Designing a nanobody against chloroplast RbcX protein 1

A glutamate, ringed by side chains from the nanobody's CDR2 loop, marks this largely helical site on chaperonin-like RBCX protein 1, a chloroplast protein of flowering plants. All structures and outcomes here come from a structural model, so they are plausible predictions that no experiment has checked.

Target: MESSARILSPTQFPSLFSLPNLNRGNVFPVRPIKPRAFKPMRLHCSKMYVPGFGEASPESKAARNLHNFFTYVAVRIVTAQLESYNPEAYLELMEFLDRHSLNDGDKFLASLMRESSRHKALALRILEVRSAYCKNDFEWDNLKRLAFKMVSESNTRIMREYLTETSPSDTEK

Starting nanobody: QVQLVESGGGLVQAEGSLRLSCLVSGDTSDALSIGWYRQAPGKQREFVARISILGNPYYADSVRGRFTISKDNSKKTLYLQMGSLQPEDTAVYYCRLNKLNDYWGQGTQVTVSS

Backbone model:
């Protein structure tokens, strides 16, 4: 039979993944020195300071958010597999989900592992699927492309909506 | 962003029927399930029925055989057909979309008089 990591791939889900907005820096990026027509004379290489992150980088915060999202994806995959192949285990997991939040995926998994021996098996499966999805199935280059695109399109949309709002409009006569 | 609006609650006599509706707006494509929960006065909110990601209905033991969950994808509406209602079914009924951030409607009151 196929490997446990591939029973249900993301392409077999009936929906598209939607990433939450990552933690937002409110400063404009300042590009470092890059080679162009007058290299190496580009000396603007400072990185914008982002306050409020303590010793952790903004990238570390974004990575923790993505880590939590991978736990959610793994739960989604495992619930679909269980519904198909082990409905009793599916009902057990859904009952646990009625009592426990996925807001902190690691806390969820730690609690699930300690609920009973059957729940421990479910937690171990979710850990396995989370690792496999992160390593083998998630499209990392596409994430980067989408993140840039979302910022660009959102900036444009926000400016258009403002301009529309500040222009005369006869919606109520 | 996701919004859930319940309707169809009211006062009904025992053995009567009601149909609850939940109009769903926003992106539901990454949901684990959509369903109905209820909370009676002084009690914790409890599961009533759900439709799974595979489209299969599931019911709490207390309502199995009396309630039917369904959805209409074209109207983006979740339904709960409640039959053979008993005073014990009196509660506020909530629509829930279960995804990374749970979304709940504001609830609709169902009161079953004897």
């Amino acid at each position: 039979m196929e490997s446990s990591a591939r029973i249900l791939s993301p392409t077999q889900f009936p929906s598209l993944f939607s990433l939450p907005n990552l933690n937002r820096g409110n400063v404009f990026p300042v590009r470092p020195i890059k080679p162009r027509a007058f290299k190496p004379m580009r000396l603007h290489c400072s990185k914008m300071y982002v306050p409020g992150f303590g010793e952790a980088s903004p990238e570390s915060k974004a990575a923790r958010n993505l880590h939590n999202f991978f736990t959610y994806v793994a739960v989604r995959i495992v619930t679909a597999q269980l519904e198909s192949y082990n409905p009793e285990a599916y009902l057990e997991l859904m009952e646990f989900l009625d009592r426990h939040s996925l807001n902190d995926g690691d806390k969820f998994l730690a609690s699930l592992m300690r609920e009973s021996s059957r729940h421990k098996a479910l937690a171990l499966r979710i850990l396995e699927v989370r690792s496999a999805y992160c390593k083998n199935d998630f499209e990392w280059d596409n994430l980067k492309r989408l993140a840039f695109k979302m910022v660009s399109e959102s900036n444009t949309r926000i400016m258009r909506e403002y301009l529309t709002e500040t222009s005369p409009s006869d919606t109520e006569k | 962003q996701v919004q859930l609006v319940e309707s169809g609650g009211g006062l009904v006599q025992a053995e009567g029927s009601l149909r609850l509706s939940c109009l769903v707006s926003g992106d539901t494509s990454d949901a684990l399930s959509i369903g109905w929960y209820r909370q009676a006065p002084g009690k914790q909110r409890e599961f009533v029925a759900r439709i799974s990601i595979l489209g299969n209905p599931y019911y709490a033991d207390s309502v199995r055989g009396r309630f039917t969950i369904s959805k209409d994808n074209s109207k983006k509406t979740l339904y709960l057909q409640m039959g053979s209602l008993q005073p014990e079914d009196t509660a506020v009924y909530y629509c829930r979309l279960n995804k990374l951030n749970d979304y709940w409607g504001q609830g609709t009151q169902v009161t079953v008089s004897s």

Numbering is sequential along each chain, with no antibody scheme applied. The glutamate is target Glu83. Nearby, the binder's CDR1 lies against target Tyr72 and Arg76, and binder Tyr37, Arg50 and Arg96 gather around target Asp98. Each variant is made from the best design so far, the current lead, and compared with it.

1. Problem: How would D30S+I53V change the interaction with the target? Solution: It is predicted to weaken it. In the lead, the backbone of binder Asp30 hydrogen-bonds to target Tyr72 and Arg76, and binder Ile53 rests against Arg76 and Ala80. The variant has no reliable pose. The shorter valine may leave a gap, but either replacement could be responsible, and both are dropped.

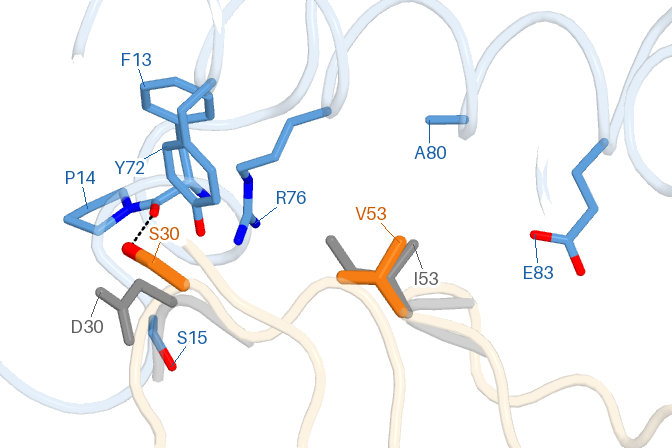
D30S+I53V near target Tyr72, Arg76 and Ala80, with old side chains in gray, new ones in orange and target residues in blue. In every panel, a dashed line is a polar contact in that particular model; the text counts only contacts that most of the models share.

2. Problem: Does S29N+D30E bind more tightly or more loosely than the current lead? Solution: Neither; it is predicted to bind about as well. Binder Asn29 loses the backbone hydrogen bond that serine makes to target Arg76, while Glu30 keeps the backbone bonds to Tyr72 and Arg76. The bond from position 29 seems dispensable. The lead stays.

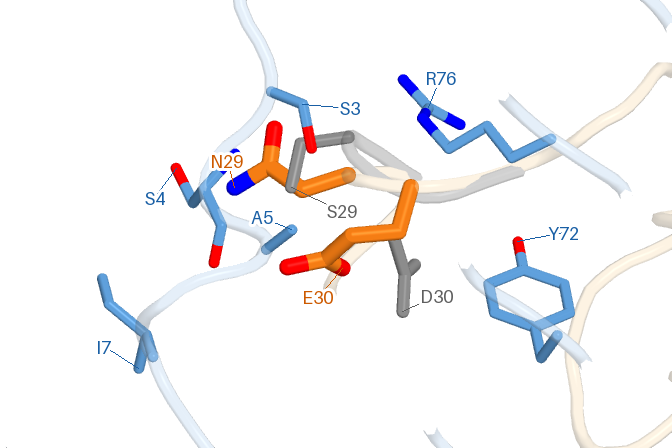
S29N+D30E near target Tyr72 and Arg76, with the old binder laid onto the new pose.

3. Problem: If I introduce D30G+L100M, does binding go up or down? Solution: In the model it holds steady. Binder Gly30 keeps the backbone bonds with no side chain at all. In CDR3, Leu100 touches only target Tyr72, whereas Met100 also reaches Asn68 and Phe69. Binder Ser29 loses its bond to Arg76. Gains and losses may cancel, and the pair is not kept.

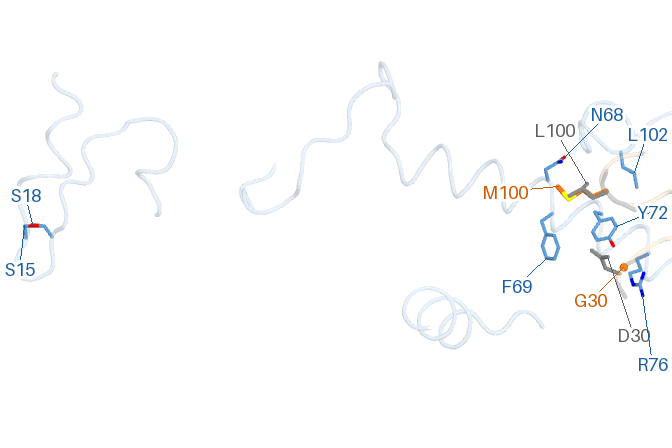
D30G+L100M beside target Asn68, Phe69, Tyr72 and Arg76.

4. Problem: Does S33G gain or lose affinity for the target? Solution: Neither; computed affinity is about the same. Binder Ser33 only grazes target Met94, so glycine gives up little by making no lasting contact. Binder Asp30 now leans on target Tyr72, without evident benefit. The lead is unchanged.

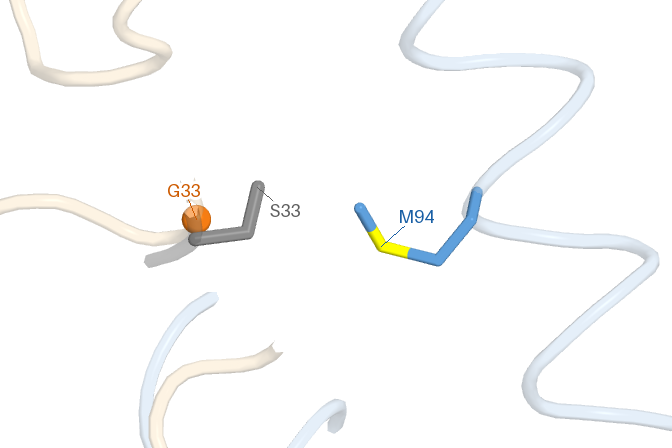
S33G next to target Met94.

5. Problem: What would R50K+L54V do to the interaction? Solution: It is expected to weaken it greatly. Binder Arg50 lies along target Met94 and forms a salt bridge with Asp98, while binder Leu54 rests on Glu83. The model cannot place the variant with confidence. Lysine keeps the charge but lacks arginine's reach and flat hydrogen-bonding head, though the smaller Val54 may also matter. Both are discarded.

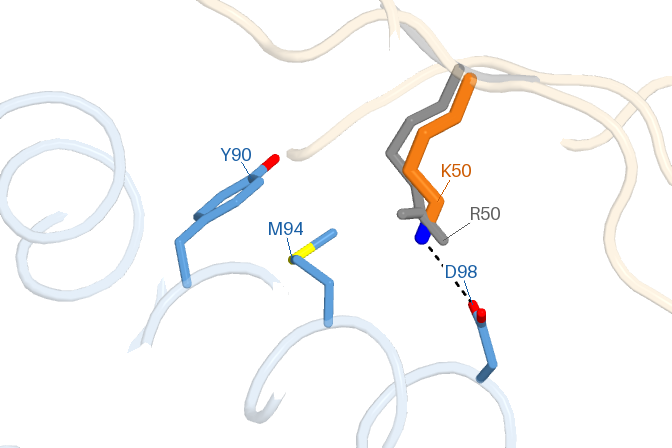
R50K beside target Tyr90, Met94 and Asp98.

6. Problem: Could you tell me whether R50V binds more tightly or more loosely than the current lead? Solution: Far more loosely, by prediction, and no dependable pose emerges. Valine is short and uncharged, so it presumably can neither cover target Met94 nor pair with Asp98. This lone replacement points to binder Arg50 as an anchor, and the arginine stays.

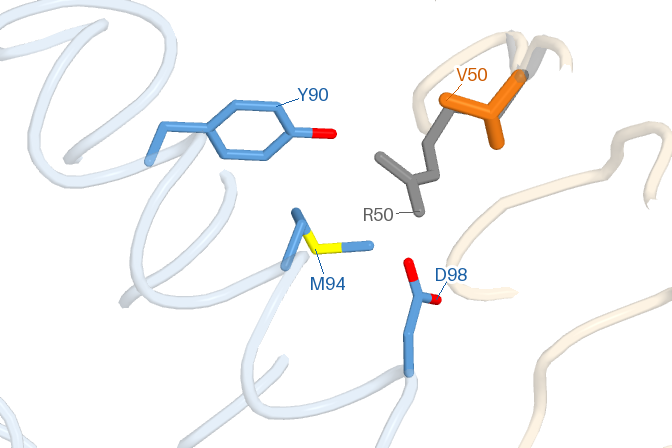
R50V laid onto the earlier pose, near target Met94 and Asp98.

7. Problem: If I introduce Y58E+R96H, which way does binding move? Solution: Predicted binding drops steeply. Binder Tyr58 hydrogen-bonds to target Glu83 and nestles against it, Tyr90 and Leu91, while binder Arg96 forms a salt bridge with Asp98. The variant's pose is uncertain. Glutamate would likely repel Glu83, and a short, mostly neutral histidine is a poor partner for a salt bridge. Their effects cannot be separated, and neither is kept.

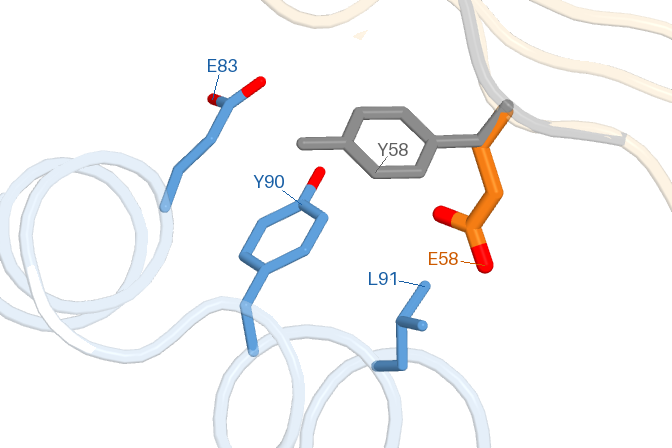
Y58E laid onto the earlier pose, near target Glu83, Tyr90 and Leu91.

8. Problem: Tell me whether D27R+L32D gains or loses affinity. Solution: It loses a great deal of modelled affinity and finds no trustworthy pose. Binder Asp27 has no stable contact to give up, but Leu32 sits against target Tyr72, Val75 and Arg76. Burying a carboxylate on that largely greasy patch is the likelier cause, although Arg27 is not tested alone. The lead stands.

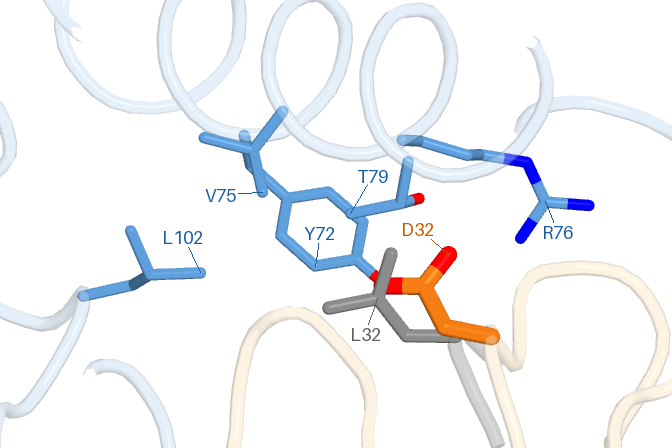
L32D laid onto the earlier pose, among target Tyr72, Val75 and Arg76.

9. Problem: How would L100M alone change the interaction? Solution: It is predicted to strengthen it. The long, flexible methionine keeps leucine's contact with target Tyr72 and extends to Asn68 and Phe69. That wider packing apparently outweighs the contacts that binder Ser29 and Ile53 lose with target Arg76. In hindsight, D30G may have masked this gain in variant 3. L100M becomes the current lead.

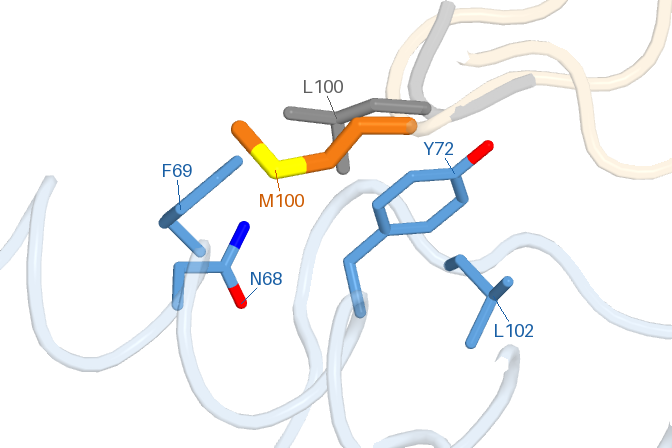
L100M beside target Asn68, Phe69 and Tyr72.

10. Problem: Does L32P bind more tightly or more loosely than the current lead? Solution: More loosely, according to the model. In this lead, binder Leu32 makes a backbone hydrogen bond to target Tyr72 and fits against Tyr72, Val75 and Arg76. Proline merely brushes Tyr72 and Arg76, probably because it lacks both leucine's reach and a backbone NH. Leucine stays.

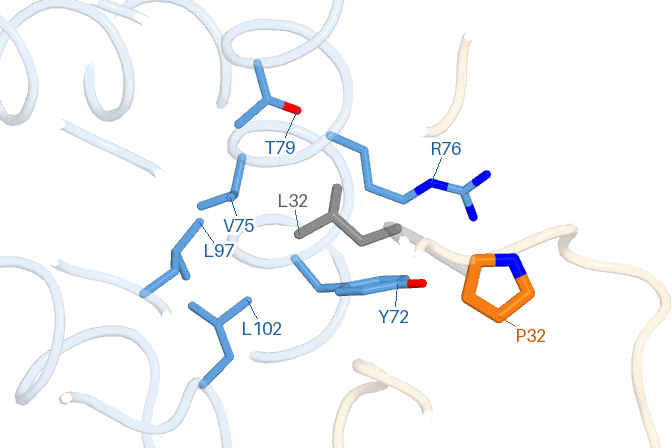
L32P near target Tyr72, Val75 and Arg76.

11. Problem: If I introduce L54Q+Y58F, does binding rise or fall? Solution: It is computed to fall sharply, leaving no credible pose. Both original binder residues lie against target Glu83. Phenylalanine keeps the ring of Tyr58 but removes the hydroxyl that bonds to the glutamate, and glutamine makes position 54 polar. Either could do the damage, and both are dropped.

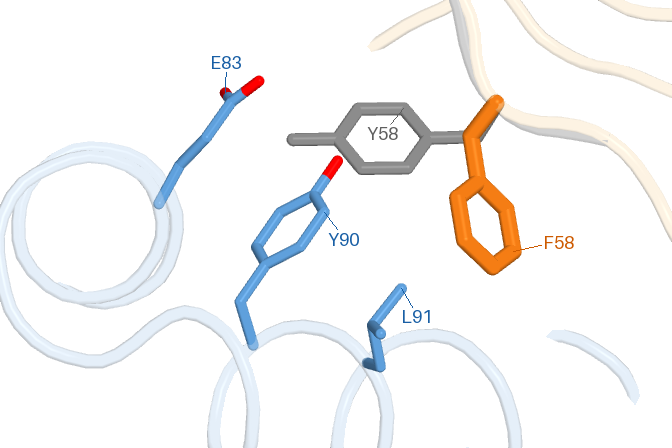
Y58F laid onto the earlier pose, near target Glu83, Tyr90 and Leu91.

12. Problem: Does Y58R gain or lose affinity? Solution: It loses heavily in predicted affinity, and its placement is unreliable. Arginine might seem a natural partner for target Glu83, but charge is apparently not enough. Its long, mobile chain may fail to reproduce the way binder Tyr58 bonds to Glu83 while resting on Tyr90 and Leu91. The lead is retained.

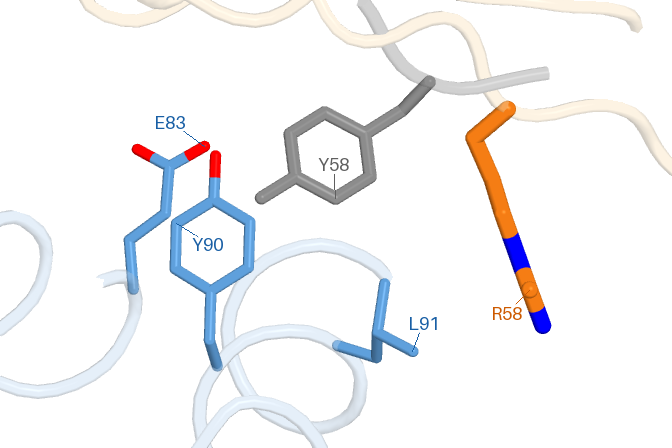
Y58R beside target Glu83, Tyr90 and Leu91.

13. Problem: How would D30F+Y58V affect the interaction? Solution: It is expected to weaken it severely, and the model settles on no firm pose. Valine at binder position 58 offers neither a ring for target Tyr90 nor a hydrogen bond for Glu83. Bulky Phe30 could also disturb the backbone bonds to target Tyr72 and Arg76. Neither replacement is carried forward.

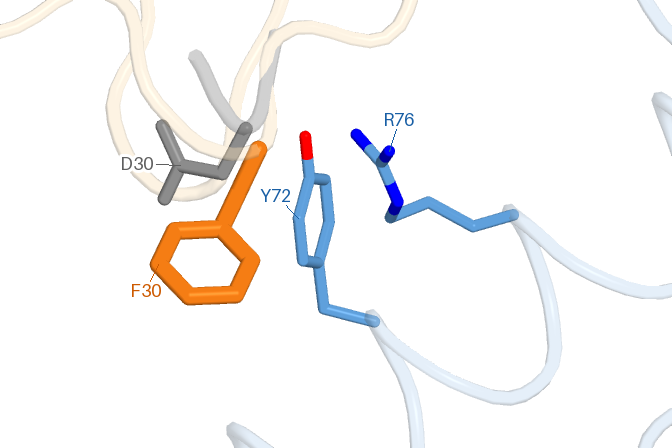
D30F laid onto the earlier pose, near target Tyr72 and Arg76.

14. Problem: Would you tell me whether T28I+Y58H binds more tightly or more loosely than the current lead? Solution: More tightly, in the prediction. Binder His58 keeps the hydrogen bond to target Glu83 and the packing on Tyr90, though it lets go of Leu91. Of the replacements tried here, only histidine combines an aromatic ring with a hydrogen-bond donor, which may be why it fits. Binder position 28 makes no lasting contact before or after, and Ile53 regains target Arg76. The contacts do not clearly assign the gain, and the pair enters the lead together.

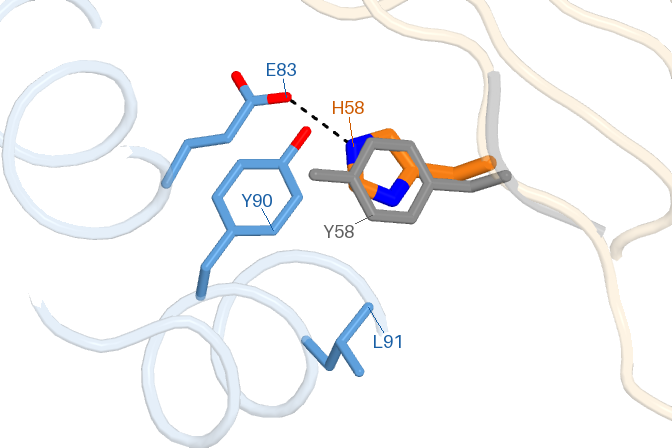
Y58H beside target Glu83, Tyr90 and Leu91.

15. Problem: If I introduce N98L+N101D, does binding go up or down? Solution: Predicted binding goes up. In CDR3, binder Asn98 only skims target Tyr72 and Leu97, whereas Leu98 settles against Leu97. Binder Asp101 gives up asparagine's faint touch on target Asn103, and binder Leu32 gains contact with target Met94. Better hydrophobic packing is a plausible reason, though neither replacement is tested alone. Both are kept.

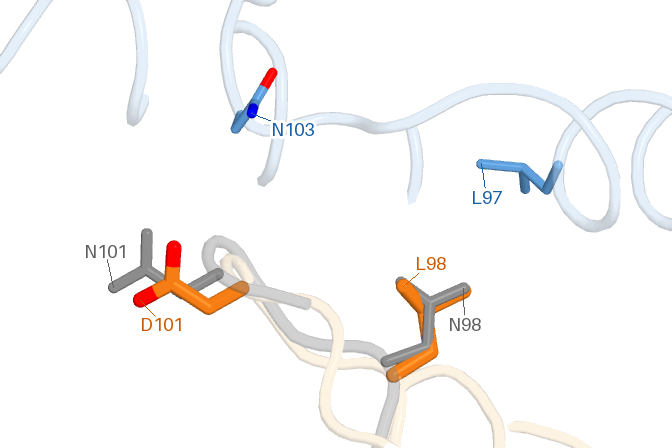
N98L+N101D near target Leu97 and Asn103.

The best design overall carries T28I+Y58H+N98L+L100M+N101D. It is predicted to bind far better than the starting nanobody, with a confidently modelled interface.

Final nanobody: QVQLVESGGGLVQAEGSLRLSCLVSGDISDALSIGWYRQAPGKQREFVARISILGNPHYADSVRGRFTISKDNSKKTLYLQMGSLQPEDTAVYYCRLLKMDDYWGQGTQVTVSS

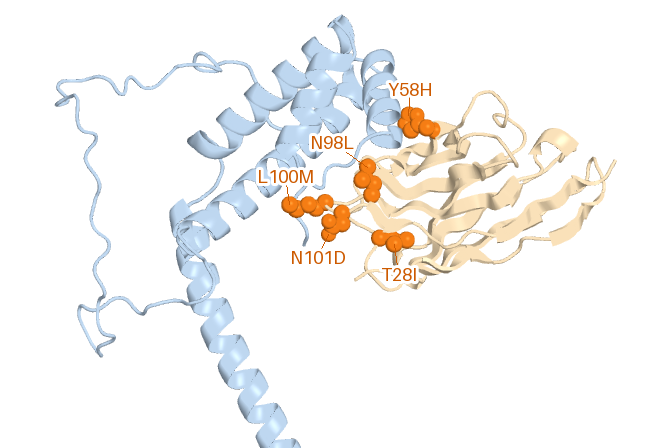
The final complex, with the target in pale blue, the binder in pale orange and side chains that differ from the start as orange spheres.

The predictions favor a binder that serves both of the site's acidic residues. Target Asp98 takes salt bridges from binder Arg50 and Arg96 and a hydrogen bond from Tyr37, with Arg50 the best-supported anchor. Target Glu83 takes hydrogen bonds from binder Ser52, Asn56 and position 58, where a ring with a donor, histidine or tyrosine, seems to suit.

Around these, the model favors hydrophobic side chains with enough reach: binder Leu32 on target Tyr72, Arg76 and Met94, Ile53 and Leu54 around target Ala80, Leu98 on target Leu97, and Met100 across target Asn68, Phe69 and Tyr72. Binder position 30 works mainly through its backbone and can accept glutamate or glycine, while positions 29 and 33 appear to contribute little.

The predictions argue against valine at binder position 50, proline at 32 and arginine at 58. Less certainly, because these changes come only in pairs, they also discourage an acid at 32 or 58, a side chain without a donor at 58, shorter residues at 53 and 54, and giving up Arg96.